Editing a helical minibinder against a Myroides ferredoxin subunit

A methionine in a loop, just beyond a short serine- and threonine-bearing strand, is the most distinctive residue of this site. It belongs to the nitrite reductase/ring-hydroxylating ferredoxin subunit from Myroides, or possibly one domain of it. The binder is an 89-residue helical miniprotein that faces the target with its first two helices. All structures and binding changes here are a computational model's predictions, not observations.

Target sequence: MKKVFVFIIILFASFSCSKSGGHYTNPYLPSNPVNLTIDLNLPAYDDLRYANGSAVINMPNQGVLGVVIFNLGSDLYAAYDIACPNHKIEPCSSMTLDKRGSIYMSCHCSIHPEPLKYSLITGTSMTEGAEYQMKPYPVTKRGNIISVNY

Starting binder: QNQQQQQRLQQLMEAIRMFLKQVRRQMQQQGQQQQGQRQRQQEQQFRRAFRFLRRFLRQNEDNLNQENLQEGRQLQRELQRFYRRYFRF

Predicted structure:
């Protein structure tokens, strides 16, 4: 309602303070910074030019274990940490795409009776009962440059 | 009909339905009131999923059979009702 929106405008001082997407909480995943710039013209990122395409950036100095960037289509992008969000970080916690062009990323840690699969469209586990979703990062696109900054 | 686009729609709808299940479960865990941080994160994810479904249906109208198109539009209406109830207050 417009009157409720006016009250929220009075509180906008808190909105202008920081980057969007900073409201994920997870006891397993620390709040590590991400600063990535991706040029879609580079061959390594060609899949990101197409809907359902992704790029997996396995860099331990970017977020928790690295970042997956996913093309939602219609010039929309999502970015997530590749660390499985539902248990303590282990060497197996770095998730992998189910296959090239998949919309799914899975954790293969033996703590799961079967691989714990997440949809990159929403970051949500496809198995009921998983408590945490994938850790999301803000992503923007300007021309052929995708920026992920957290 | 395009089998690839029918499959993409089914995968998209499945992901959206699982997301809604998770939001409902977390709302029950939080009791009567879900607090700011988790709700804002869920709203952001919801808006992204809704915009993607709407655009997918519009762009692929000619590539989808009527049954799948109708199912997608029904989910779209369901998402609109859910958004008003859960996120707009």
């Amino acid at each position: 309602m417009k009157k409720v929106f006016v009250f929220i405008i009075i509180l906008f001082a808190s909105f202008s303070c920081s980057k969007s997407g900073g409201h994920y909480t997870n006891p397993y995943l620390p709040s590590n910074p991400v600063n990535l710039t991706i040029d879609l013209n580079l061959p390594a990122y060609d899949d990101l030019r197409y809907a359902n395409g992704s790029a997996v950036i396995n860099m331990p100095n970017q977020g928790v274990l690295g970042v997956v960037i996913f093309n939602l289509g219609s010039d929309l992008y999502a970015a997530y940490d590749i660390a499985c969000p539902n248990h303590k970080i282990e060497p197996c916690s770095s998730m992998t795409l189910d296959k090239r062009g998949s919309i799914y990323m899975s954790c293969h840690c033996s703590i799961h009776p079967e691989p714990l699969k997440y949809s990159l469209i929403t970051g949500t586990s496809m198995t009921e009962g998983a408590e945490y979703q994938m850790k999301p990062y803000p992503v923007t696109k300007r021309g052929n440059i995708i920026s992920v900054n957290y | 009909q395009n089998q690839q686009q029918q499959q993409r729609l089914q995968q998209l709808m499945e992901a959206i339905r699982m997301f809604l299940k998770q939001v409902r479960r977390q709302m029950q865990q939080q009791g009567q009131q879900q607090q700011g941080q988790r709700q804002r994160q869920q709203e952001q994810q919801f808006r992204r999923a809704f915009r993607f479904l709407r655009r997918f249906l519009r762009q692929n109208e000619d590539n989808l059979n009527q049954e799948n198109l109708q199912e997608g539009r029904q989910l779209q209406r369901e998402l609109q009702r859910f958004y008003r109830r859960y996120f707009r207050f």

Step 1. R48Q/R55T edits two arginines on binder helix 2: R48 grazes target L72, Y77 and A78, while R55 rests on target S74 and hydrogen bonds to its backbone. Predicted affinity is about that of the starting design, which remains the running best. Q48 packs against L72 and hydrogen bonds to target Y80 and the I121 backbone, while T55 stays on S74 without the hydrogen bond. Gains and losses may simply cancel.

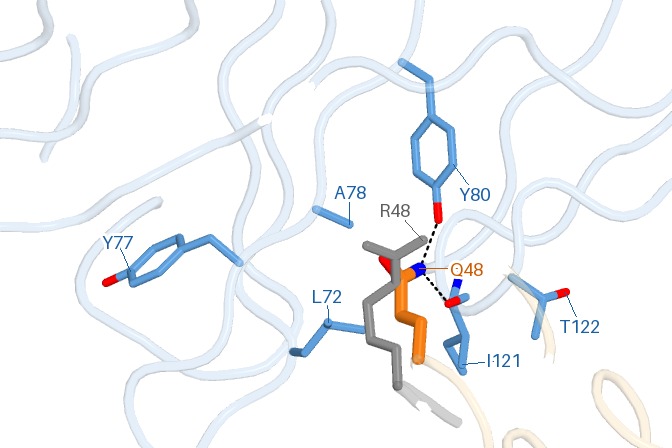
R48Q near target L72, Y80 and I121, with the old side chain gray, the new one orange and target residues blue. Dashes in these pictures mark polar contacts in a single prediction; the discussion ignores those that don't recur across predictions.

Step 2. Q22S shortens a helix 1 glutamine that hydrogen bonds to the backbone of target A130 and E131. With this edit applied, binding is presumably reduced, and it is dropped. S22 makes no lasting contact and the pose shifts. Serine is probably too short to reach a loop that helps position this version of the binder.

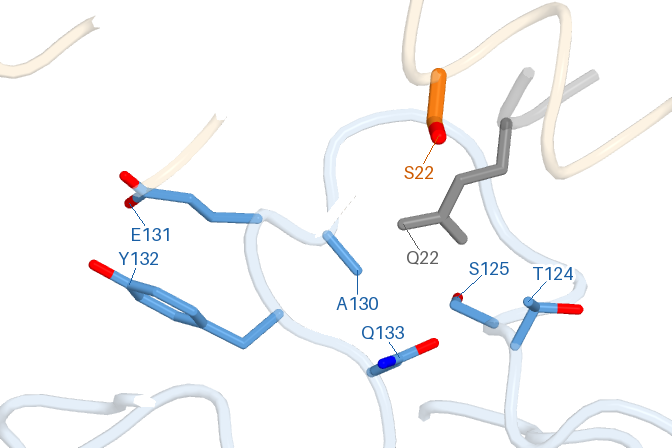
Q22S with target A130, E131 and Y132.

Step 3. A15F/F52E alters both helices. Binder A15 lies lightly against target S119, T122 and M126, and binder F52 packs on target L72 and I121. The pair is probably far looser than the running best and is discarded. The model cannot place this binder reliably, so there are no new contacts to read. A ring may not fit in the alanine's space, and a carboxylate is a poor partner for aliphatic side chains; either or both could be responsible.

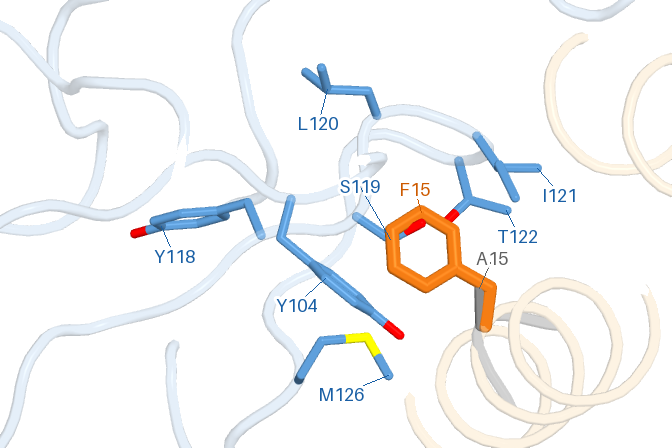
A15F, laid onto the earlier pose, among target S119, I121, T122 and M126.

Step 4. F19V/R51E replaces a helix 1 phenylalanine that sits on target T124 and a helix 2 arginine with no regular partner. For the binder carrying both, predicted association is favored, and it becomes the running best. V19 packs on target T122 as well as T124, while E51 only brushes target F12. Binder R25 picks up target G129, and R55 leaves S74. A compact, branched side chain plausibly nests better against the threonines, although the charge reversal may contribute too.

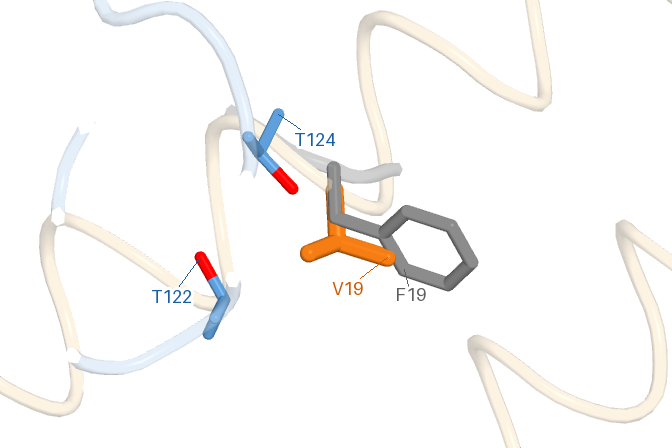
F19V with target T122 and T124, the old binder laid onto the new pose.

Step 5. F50W/E51Y/R55Y puts new aromatics on helix 2, where F50 packs on target F12, E51 skims it, and R55 now lies on target L76. The set is predicted to be neutral for binding and is not kept. Y51 packs on target F7 and L11, and Y55 on target I8, F12, S74 and L76, but W50 finds no stable partner. The pose shifts, separating binder Q44 from target G22 and H23 and breaking the bond from binder Q59 to S74. The added hydrophobic contact seems to be offset by these losses.

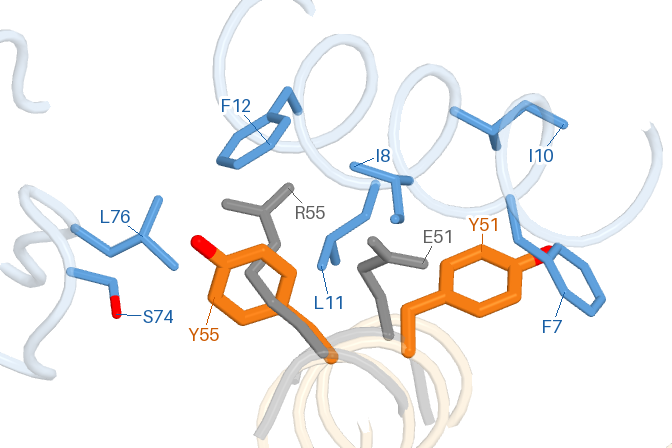
R55Y and E51Y near target F7, I8, L11, F12, S74 and L76, the old binder laid onto the new pose.

Step 6. Q11N/R38H changes Q11, which packs on target I103 from helix 1, and R38, which forms a salt bridge from helix 2 to target E131. Computed affinity is essentially retained, and the running best stands. N11 still reaches I103, whereas H38 loses the salt bridge and binder Q44 comes off target G22. The ion pair appears dispensable, perhaps because water competes well for both charges.

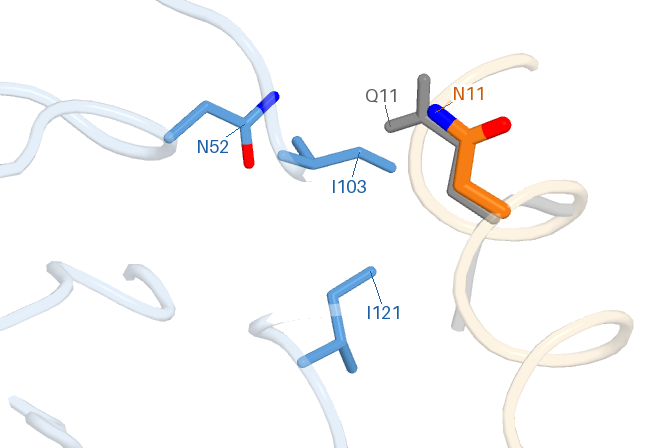
Q11N with target N52, I103 and I121.

Step 7. V19E puts an acid in place of the valine packed on target T122 and T124. With V19E applied, binding is presumably much reduced, so the valine stays. The binder adopts a different pose, in which E19 hydrogen bonds to target S119 and T122 and touches M126. Those bonds probably do not repay the cost of stripping water from a carboxylate and losing the valine's fit.

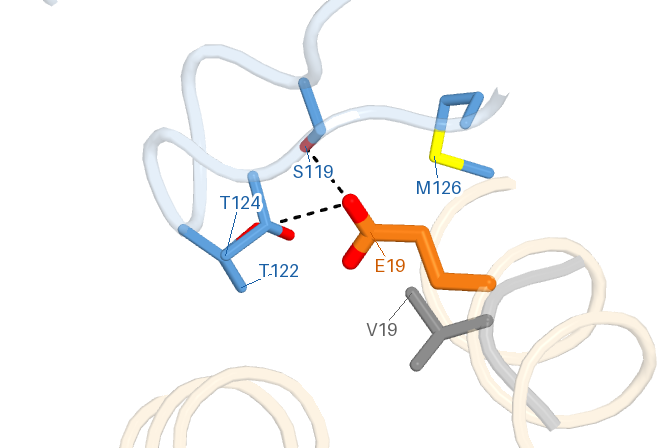
V19E with target S119, T122, T124 and M126, the old binder laid onto the new pose.

Step 8. E14D/Q28R acts on helix 1, where E14 packs on target M126 and Q28 has no consistent contact. The result is probably indistinguishable from the running best and is set aside. The shorter D14 only just reaches M126, and R28 remains free. Packing from position 14 therefore looks like a minor contribution.

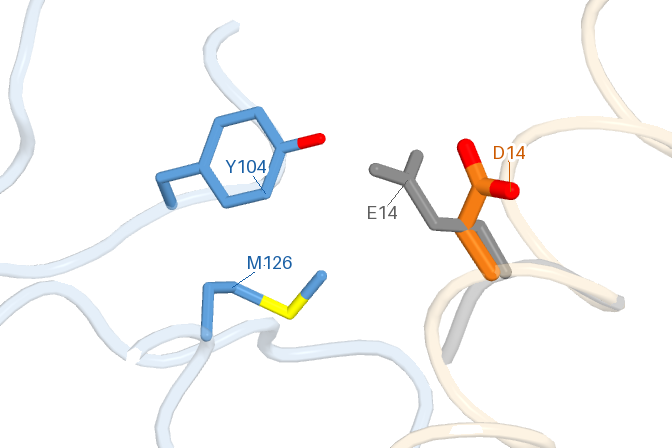
E14D beside target Y104 and M126.

Step 9. I16V trims a methyl group from a helix 1 residue that lies at the very edge of contact with target T122. Predicted association is favored over the running best, and the edit is carried forward. V16 is just as marginal against T122. Elsewhere binder Q41 gains target H23 and binder E51 gains target F15, while Q22 loses its bond to the E131 backbone. The local contacts do not explain the gain; a small adjustment in helix packing is one possibility.

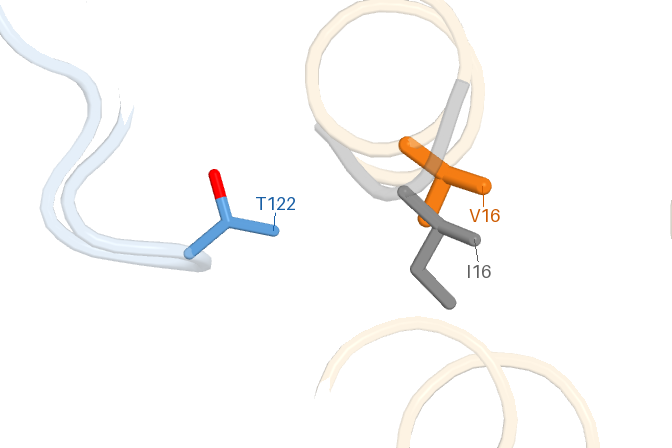
I16V near target T122.

Step 10. Q41A/F52W/R55H runs along helix 2. Q41 packs on target H23 and Y24 and hydrogen bonds to the side chain and backbone of T25; F52 covers target L72 and I121; R55 lies on target L76. The combination is predicted to be unfavorable for binding and is dropped. A41 keeps only a glancing contact with T25, W52 holds L72 but loses I121, and H55 stays on L76. Binder E51 also leaves target F15. The losses at 41 and 52 are the likelier causes, but they cannot be separated.

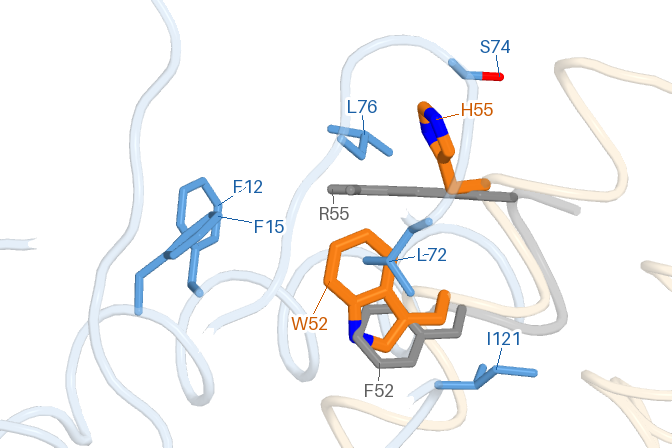
F52W and R55H near target L72, S74, L76 and I121.

Step 11. F89Q changes the binder's last residue, in a loop with no regular target contact. Predicted affinity stays about level, and the edit is not adopted. Q89 is equally unengaged, as suits a position away from the interface. A hydrogen bond appears between binder R48 and target Y80, with no evident benefit.

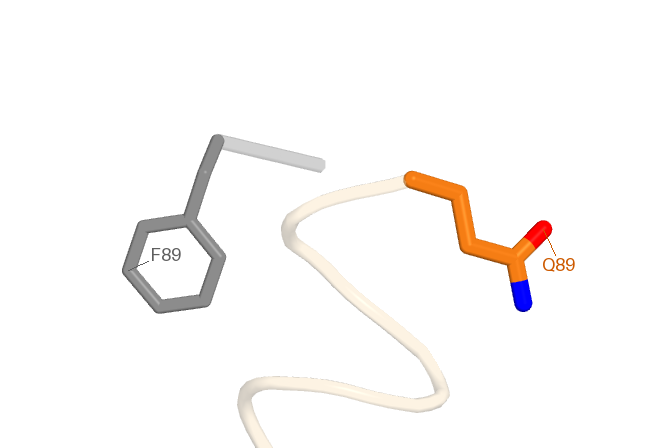
F89Q, the old binder laid onto the new pose, with no target residue near enough to draw.

Step 12. L12I/F56Q/Q59E involves binder L12 on helix 1, which grazes target I121, and two helix 2 residues: F56, without a steady partner, and Q59, hydrogen bonded to target S74. With these applied, binding is presumably enhanced, giving a new running best. I12 packs properly on I121, and both Q56 and E59 hydrogen bond to S74. Binder R8 gains a bond to target N52, while Q45 loses its hold on target Q133 and E51 leaves target F15. Closer aliphatic packing and more polar partners for the serine could both help, and no edit can be credited alone.

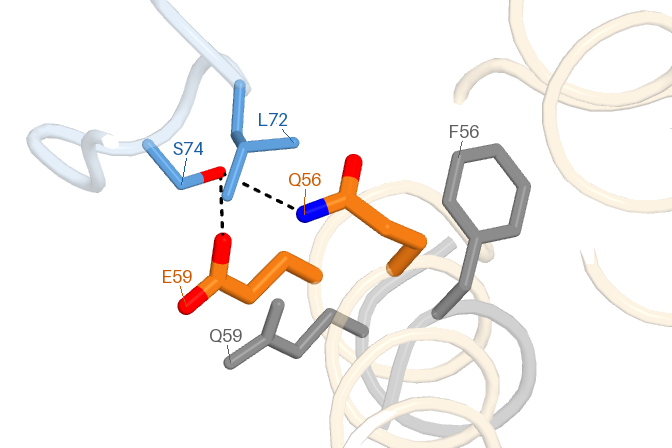
Q59E and F56Q with target L72 and S74.

Step 13. Q11E/Y86N changes Q11, now hydrogen bonded to target N52 and packed on I103, and Y86 on helix 3, which is clear of the target. The pair is probably looser than the running best and is not kept. In a shifted pose, E11 packs on target Y104 and makes a backbone hydrogen bond with it, while N86 stays unengaged. Binder R8 abandons target A51, N52 and the L72 backbone for G101 and I103, and binder A15 meets M126. Replacing the amide with an acid may unsettle the network around N52, though an indirect effect of Y86N is possible.

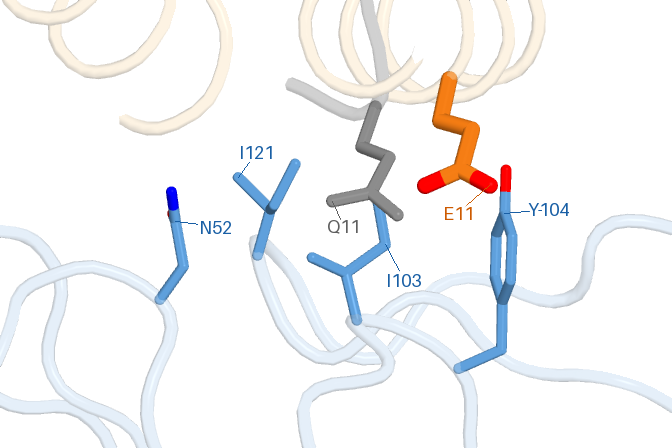
Q11E with target N52, I103 and Y104.

Step 14. V19F/Q41M/Q45N restores the original ring at the position facing target T122 and T124, replaces the glutamine holding target Y24 and T25, and shortens Q45, which brushes target T124 and Q133. Predicted association is strongly disfavored, and the running best is unchanged. F19 makes only slight contact with the threonines, M41 merely skims target G22 and H23, and N45 has no firm partner. Binder Q11, A15 and Q56 lose N52, T122 and S74, respectively. A poorer fit at 19 and methionine's inability to replace the T25 bonds would agree with steps 4 and 10.

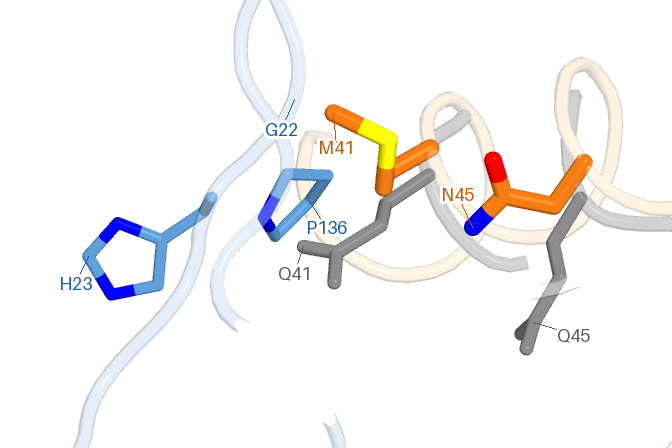
Q41M and Q45N near target G22, H23 and P136, the old binder laid onto the new pose.

Step 15. M18E replaces the helix 1 methionine that lies across target M126, T127 and E128. It is predicted to be unfavorable for binding and is discarded. E18 keeps only M126, and binder K21 loses its packing and salt bridge with E128. The acid probably covers the loop less well and may also repel E128.

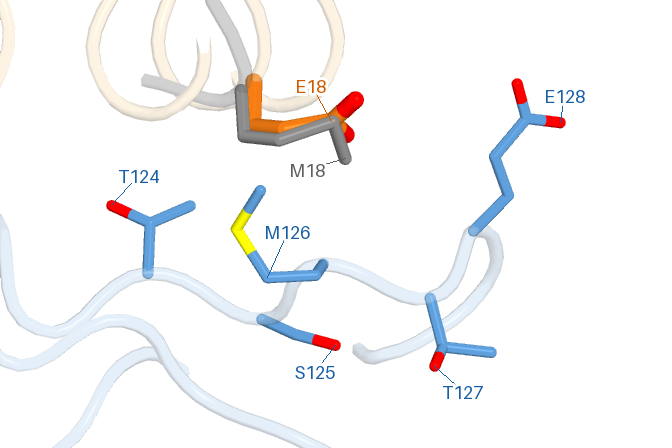
M18E with target M126, T127 and E128.

Step 16. M18F/V19S/Q45L edits that same methionine, the valine on target T122 and T124, and the glutamine skirting target T124 and Q133. Predicted affinity is greatly diminished, and none of the edits is kept. F18 contacts only M126, S19 hydrogen bonds to both threonines, and L45 packs on T124. Binder Q11, I12 and Q56 lose N52, I121 and S74, respectively. As in step 7, hydrogen bonds seem a poor substitute for the valine's packing, though the rigid ring at 18 or the leucine may share the blame.

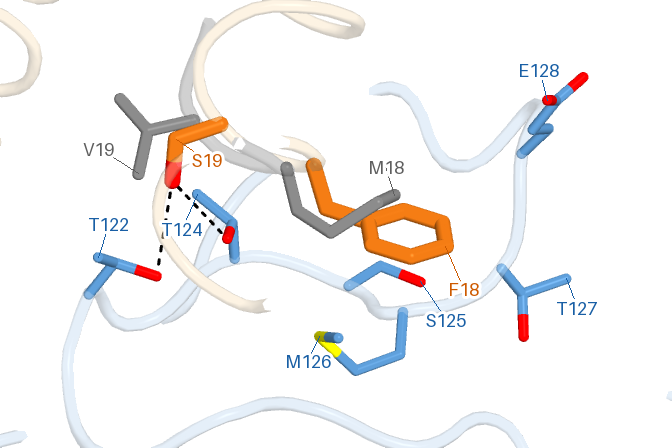
M18F and V19S with target T122, T124, M126, T127 and E128.

The overall best is the design from step 12, carrying L12I/I16V/F19V/R51E/F56Q/Q59E. It is predicted to bind far better than the start, with a confidently modelled interface.

Final binder: QNQQQQQRLQQIMEAVRMVLKQVRRQMQQQGQQQQGQRQRQQEQQFRRAFEFLRRQLRENEDNLNQENLQEGRQLQRELQRFYRRYFRF

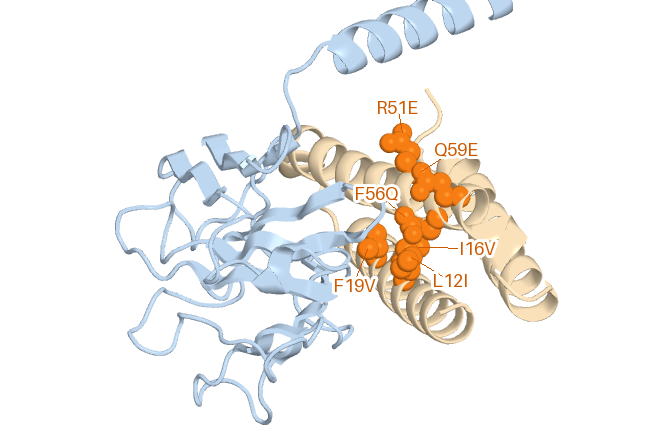
The final complex, target pale blue and binder pale orange, with side chains that differ from the start as orange spheres.

The predictions favor a closely fitted nonpolar center on target I121 to M126. Binder position 19 suits a small branched side chain against T122 and T124, and position 18 a flexible methionine along M126 to E128. The best design also has I12, A15 and F52 around I121, though these positions were varied only alongside others. Valine is preferred to isoleucine at 16, for unclear reasons.

Around that center, the favored design uses polar side chains with reach: R8 and Q11 at target N52, K21 at E128, Q41 at T25, and Q56 and E59 at S74. Glutamine at 22 is preferred to serine, at least in the starting design. Binder positions 14, 28, 38, 48, 55 and 89 appear tolerant, and extra aromatics toward the target's N-terminal residues bring no net gain. The predictions argue most directly against acids at 18 or 19. From combined edits, they also discourage serine or a ring at 19, a ring at 15 or 18, an acid at 11, replacing F52, and removing the amide at 41.